# A nanobody against a Microbacteriaceae carrier domain

The starting design was a 112-residue nanobody set against a carrier domain-containing protein from Microbacteriaceae. Every structure and binding outcome described here was computed rather than measured.

Target sequence: MPWWPPSDGATDPTTGRRERPPTTGKEHMSPSEALERARALAAAVVPDDLTDVGGDEDLRDYGLDSVRVIGLLTAVRDAGGAIEYADVVGGTTLEILAAALASAHPAHQEGE

Starting nanobody: EVQLVESGGGLVQAGGSLRLSCVASGIISDSRYLAWYRQPPGNERDWVATIGRDIANYADSVKGRFTVSRDNAKNTLYLQMNSLEPEDTATYYCWDITGNIWGQGTLVTVSS

With each chain numbered sequentially, the nanobody lay mainly along the target helix running from Glu36 to Val45. From CDR3, Trp95 covered target Glu36, Arg37 and Ala40, while the backbones of Ile97 and Thr98 hydrogen-bonded to target Arg37. Tyr33 of CDR1 rested on target Leu41, Ala44 and Ala75, and Asn57 of CDR2 hydrogen-bonded to the target backbone at Ala43, Val46 and Asp48.

The framework also took part. Its Tyr37 hydrogen-bonded to target Glu36, Arg45 and Trp102 lay against target Trp3 and Trp4, and Trp47 and Asp60 met target Asp49.

Each design was made from, and compared with, the best one so far, called the working design. Substitutions were carried forward only when they improved on it.

## p.Gly99Trp

The CDR3 substitution p.Gly99Trp left predicted binding about as it was. Tryptophan only grazed target Arg37, as glycine had, so the large ring apparently found little to cover. Elsewhere, binder Arg53 gained a salt bridge to target Asp78 and binder Asn57 reached target Pro47, without net benefit. Gly99 stayed.

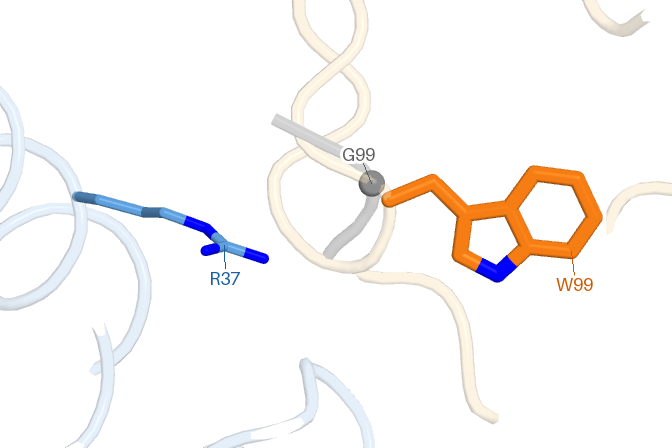
The p.Gly99Trp site near target Arg37, with the old residue in gray, the new in orange and the target in blue. Throughout, dashed lines are the polar contacts of just the one model drawn; the discussion ignores those that don't recur across predictions.

## p.Trp95Ile and p.Gly99Tyr

Combining p.Trp95Ile and p.Gly99Tyr in CDR3 put the design far behind the working design in predicted binding. No reliable placement on the target emerged. Since position 99 had accepted a large aromatic, losing the ring over target Glu36, Arg37 and Ala40 was the likelier cause, although the substitutions were not separated.

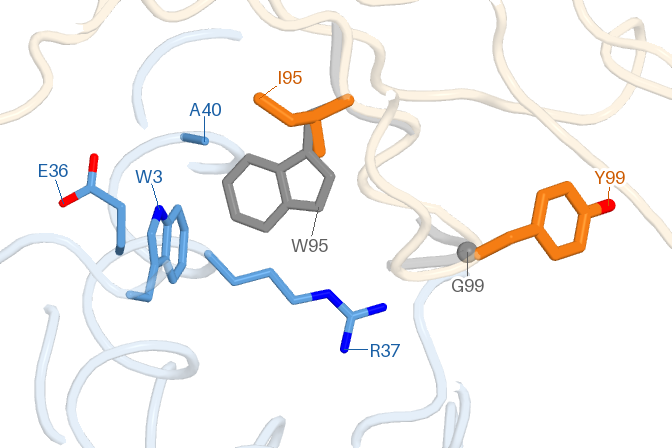
The p.Trp95Ile and p.Gly99Tyr variant laid onto the earlier pose, with target Trp3, Glu36, Arg37 and Ala40.

## p.Gly52Lys

The p.Gly52Lys change in CDR2 seemed to hurt modelled binding. Glycine had brushed target Ala44, whereas lysine made no lasting contact. A long, charged side chain probably had little to gain beside that small nonpolar residue.

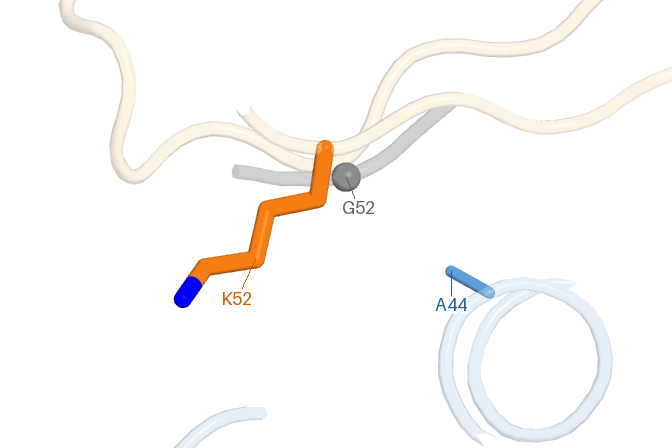
The p.Gly52Lys site with target Ala44.

## p.Trp95Leu

Under p.Trp95Leu, predicted binding was worse. Leucine kept only a slight touch on target Ala40, giving up Glu36 and Arg37. The nanobody shifted and its Thr98 left target Asp78. New hydrogen bonds from binder Tyr37 and Thr50 to the target backbone, and a contact between binder Trp47 and target Ala40, did not compensate. The breadth of the indole ring appeared to matter more than hydrophobicity alone.

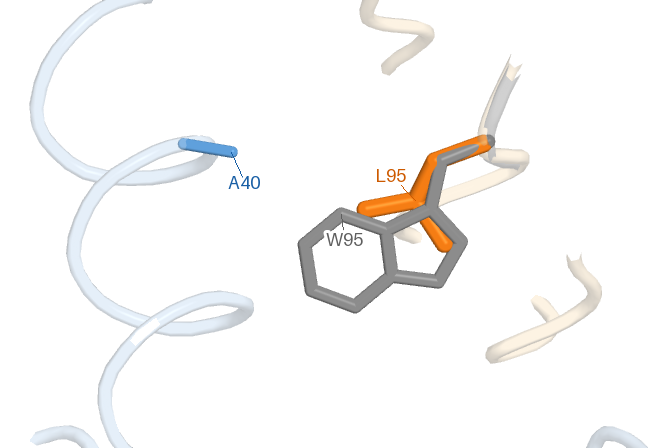
The p.Trp95Leu site with target Ala40, the old binder laid onto the new pose.

## p.Tyr33Trp

In CDR1, p.Tyr33Trp strengthened predicted binding. Tryptophan kept tyrosine's contacts with target Leu41, Ala44 and Ala75 and extended to Val45, plausibly burying more of this nonpolar patch. Binder Thr50 also traded its contact with target Ala43 for a hydrogen bond to the backbone of Ala40. This became the working design.

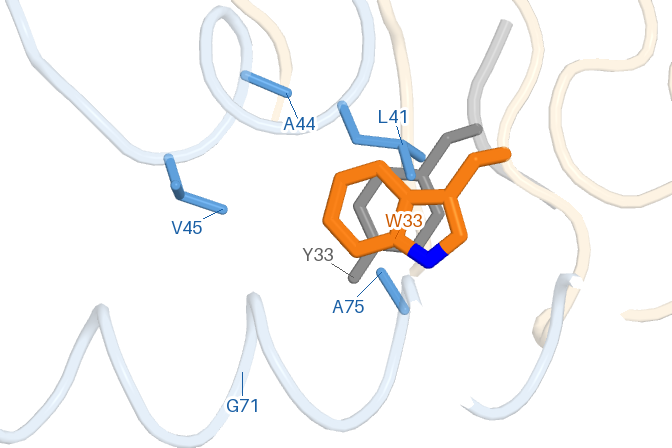
The p.Tyr33Trp site among target Leu41, Ala44, Val45, Gly71 and Ala75.

## p.Asn57Val

With p.Asn57Val in CDR2, the prediction fell far behind the working design. Asparagine had hydrogen-bonded to the target backbone at Ala43 and Val46 and leaned on Ala44; the variant could not be placed with confidence. Backbone groups exposed at the end of a helix favor polar partners, and valine's side chain could not serve as one.

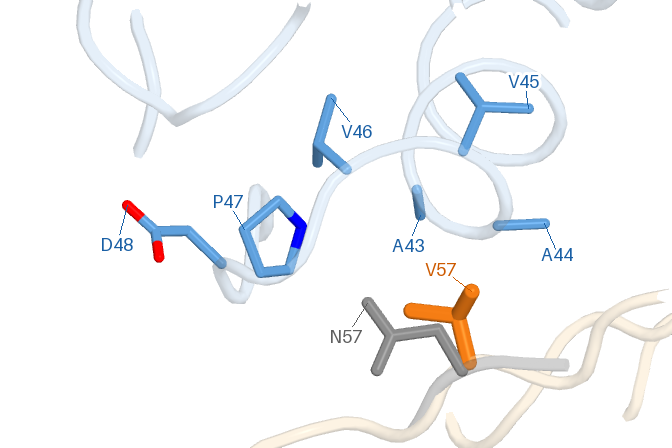
The p.Asn57Val variant laid onto the earlier pose, beside target Ala43 through Asp48.

## p.Ile97Thr and p.Gly99Asn

Together, the CDR3 changes p.Ile97Thr and p.Gly99Asn seemed to hurt modelled binding badly. No dependable complex was predicted. Ile97 had covered target Ala40 and Leu41 while its backbone bonded to Arg37, and the smaller, more polar threonine may have served that surface poorly. A penalty from asparagine at position 99 could not be excluded.

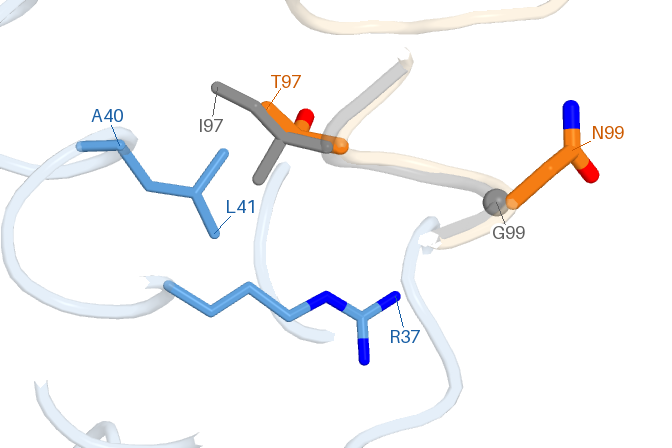
The p.Ile97Thr and p.Gly99Asn variant laid onto the earlier pose, with target Arg37, Ala40 and Leu41.

## p.Asn57Met and p.Asn100Glu

Under p.Asn57Met and p.Asn100Glu, predicted binding was far worse. The nanobody's position became uncertain. Methionine removed the amide that had bonded to the target backbone, while glutamate replaced an asparagine resting on target Arg37. Opposite charges might have attracted there, but any such gain did not rescue the pair, and neither substitution could be blamed alone.

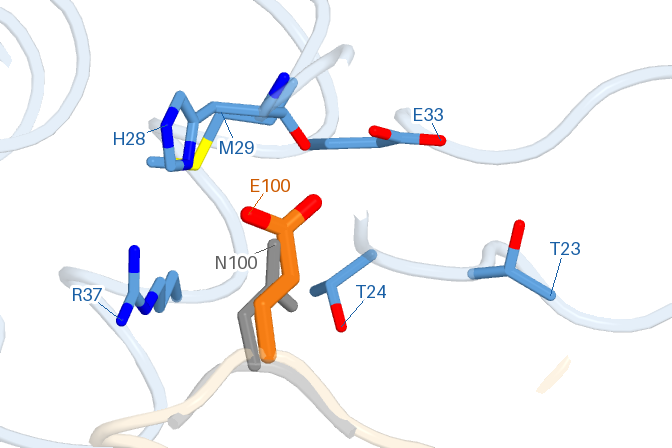
The p.Asn100Glu site laid onto the earlier pose, with target residues including His28, Met29, Glu33 and Arg37.

## p.Asn100Ile

The single CDR3 substitution p.Asn100Ile greatly weakened predicted binding. Asparagine had lain against target Arg37, and isoleucine yielded no credible pose. That modest contact did not explain so large a loss, though asparagine's compact polar group or its backbone preferences may have suited the loop.

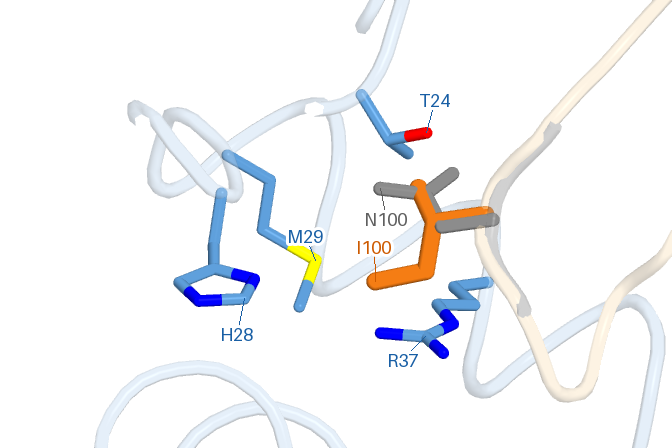
The p.Asn100Ile variant laid onto the earlier pose, with target Thr24, His28, Met29 and Arg37.

## p.Ile101Leu

The design carrying p.Ile101Leu came out behind the working design in the prediction. Neither isomer kept a steady hold on the target, yet the nanobody shifted. Direct contacts offered no explanation; isoleucine's branching near the backbone may have helped support CDR3.

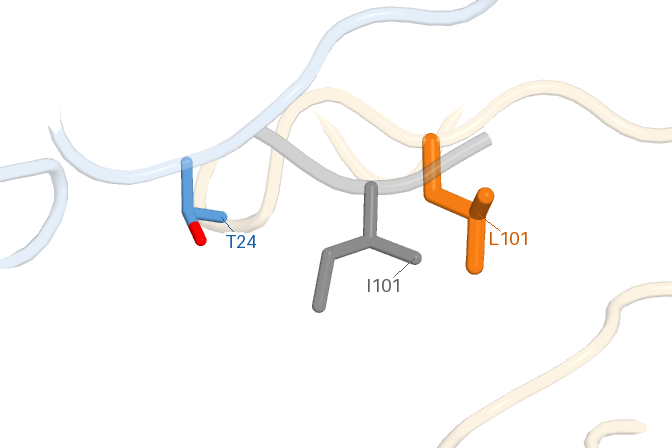
The p.Ile101Leu site with target Thr24.

## p.Ile101Lys

The p.Ile101Lys change also seemed to hurt modelled binding. Lysine likewise found no regular partner on the target, the pose moved, and binder Trp95 lost contact with target Ala40. With both a nonpolar and a charged replacement disfavored, Ile101 probably acted indirectly, by positioning its neighbors.

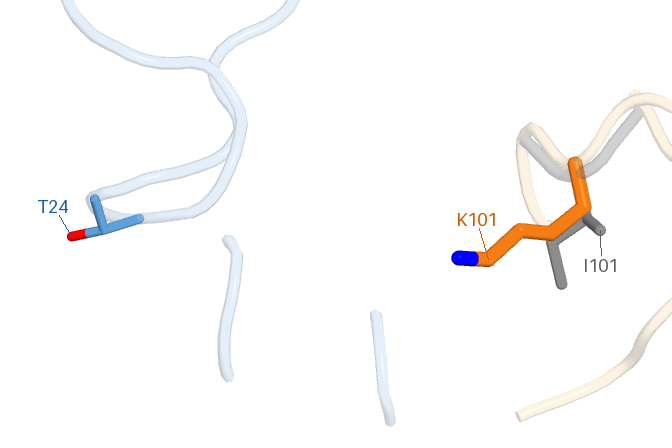
The p.Ile101Lys site with target Thr24.

## p.Trp33Tyr and p.Ile55Gly

Under p.Trp33Tyr and p.Ile55Gly, predicted binding was better, and the pair entered the working design. The restored tyrosine kept target Leu41, Ala44 and Ala75 but released Val45. In CDR2, Ile55 had pressed on target Ala44 and Val45, whereas glycine only skimmed Ala44, and the pose shifted.

This design differed from the start only by p.Ile55Gly, which tied its advantage over the start to glycine. Lost contacts did not explain the gain; less bulk or a freer backbone may have let the nanobody settle better. Trp33 was not tested alongside Gly55.

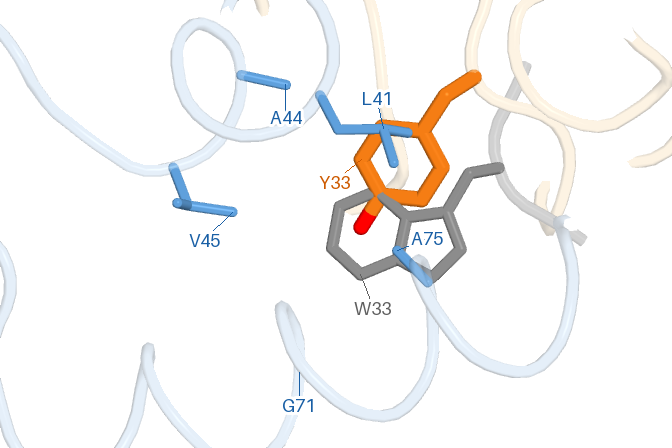
The p.Trp33Tyr site among target Leu41, Ala44, Val45, Gly71 and Ala75.

## p.Trp95Glu

In CDR3, p.Trp95Glu sharply weakened predicted binding. No convincing arrangement of the complex remained. Glutamate removed the broad ring spanning target Glu36, Arg37 and Ala40, and would have brought a negative charge near Glu36. Either could have outweighed an attraction to Arg37.

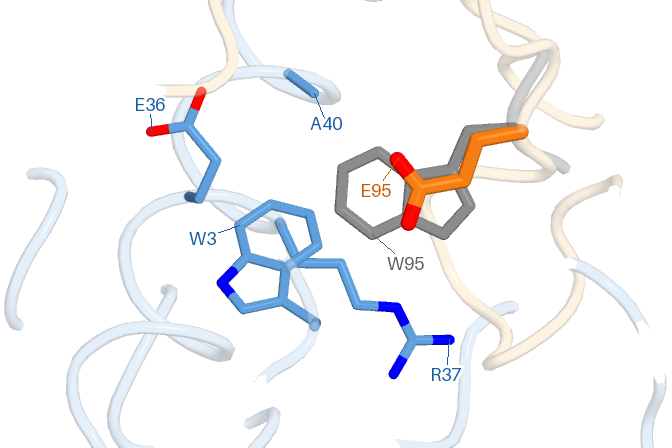
The p.Trp95Glu variant laid onto the earlier pose, with target Trp3, Glu36, Arg37 and Ala40.

## p.Tyr33Leu

With p.Tyr33Leu, predicted binding finished far behind that of the working design. Leucine retained target Leu41 and Ala44 but fell short of Ala75. In the shifted pose, binder Thr50 gained contact with target Ala43, while binder Tyr37 no longer lay against target Glu36. An aromatic ring seemed better able to span this patch.

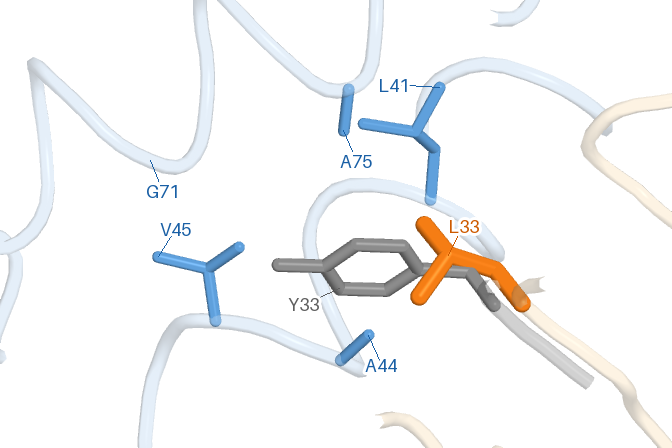
The p.Tyr33Leu site among target Leu41, Ala44, Val45, Gly71 and Ala75.

## p.Thr98Ile and p.Asn100Val

The paired CDR3 changes p.Thr98Ile and p.Asn100Val seemed to hurt modelled binding severely. Ile98 kept the backbone bond to target Arg37 and the contact with Asp78, adding Ala79. Val100 touched target Met29 and His105 as well as Arg37. However, the pose moved and binder Trp47 left target Asp49, so the added contacts may have come at the cost of overall fit. The result echoed p.Asn100Ile without isolating either substitution.

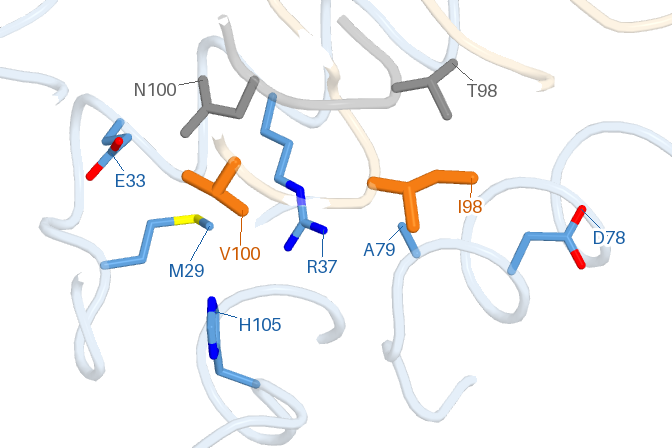
The p.Thr98Ile and p.Asn100Val sites, with target Met29, Glu33, Arg37, Asp78, Ala79 and His105.

## p.Tyr33Met and p.Ala59Ser

Under p.Tyr33Met and p.Ala59Ser, predicted binding was far worse. Methionine reached the same target residues as tyrosine, and serine in CDR2, like alanine, scarcely met target Asp49. The nanobody nevertheless shifted, and its Thr50 lost the hydrogen bond to the backbone of target Ala40. A flexible chain may have braced the interface less well than a ring, though serine's share was unknown.

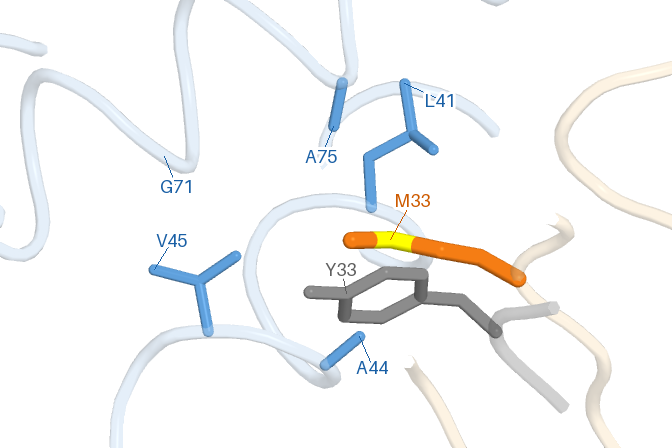
The p.Tyr33Met site among target Leu41, Ala44, Val45, Gly71 and Ala75.

## p.Gly52Thr

The CDR2 substitution p.Gly52Thr greatly weakened predicted binding. Threonine made the same marginal contact with target Ala44 as glycine, but the pose changed and binder Thr50 lost its bond to the backbone of target Ala40. Taken with the lysine result, this suggested that position 52 needed glycine's small size or backbone freedom.

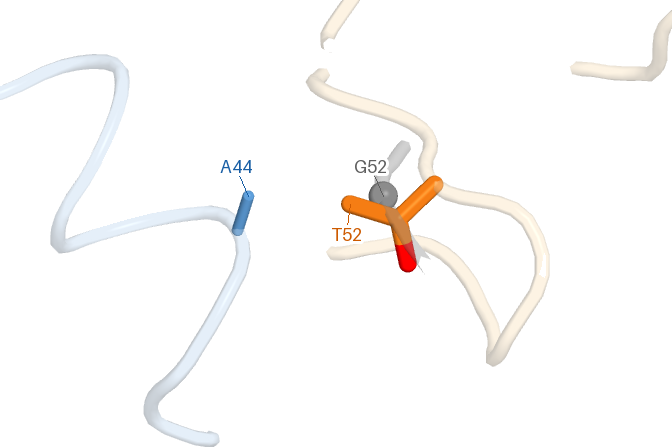
The p.Gly52Thr site with target Ala44.

## The final design

The best design overall came from p.Trp33Tyr with p.Ile55Gly, leaving Gly55 as the only difference from the start. Its predicted binding was far better than the starting design's, and its interface was modelled with confidence.

Final nanobody: EVQLVESGGGLVQAGGSLRLSCVASGIISDSRYLAWYRQPPGNERDWVATIGRDGANYADSVKGRFTVSRDNAKNTLYLQMNSLEPEDTATYYCWDITGNIWGQGTLVTVSS

Hydrogen bonds absent at the start joined binder Thr50 to the backbone of target Ala40 and binder Arg45 to that of target Trp3. Binder Arg53 also formed a salt bridge with target Asp78.

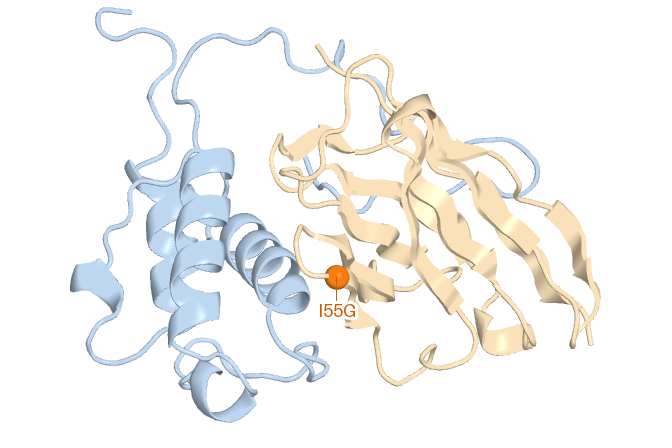
The whole final complex, with the target in pale blue, the binder in pale orange and the position differing from the start as orange spheres.

## What the target favored

The predictions favored broad aromatic side chains against the alanine-rich helix: tryptophan at binder position 95, over target Glu36, Arg37 and Ala40, and tyrosine or tryptophan at 33, over target Leu41, Ala44 and Ala75. They favored asparagine at 57 for bonding to the target backbone and at 100 beside target Arg37, with glycine at 52 and 55 and isoleucine at 101.

Binder Ile97 and Thr98, whose backbones held target Arg37, appeared worth keeping, although each was changed only as part of a pair. Framework Tyr37, Arg45, Trp47, Asp60 and Trp102 completed the interface but were never varied.

The predictions argued against nonaromatic replacements at 33 or 95, hydrophobic residues at 57 or 100, and added bulk at 52. Position 99 tolerated tryptophan without benefit. Extra contacts alone were a poor guide, since the best design had gained its predicted advantage by giving up a side chain that touched the target.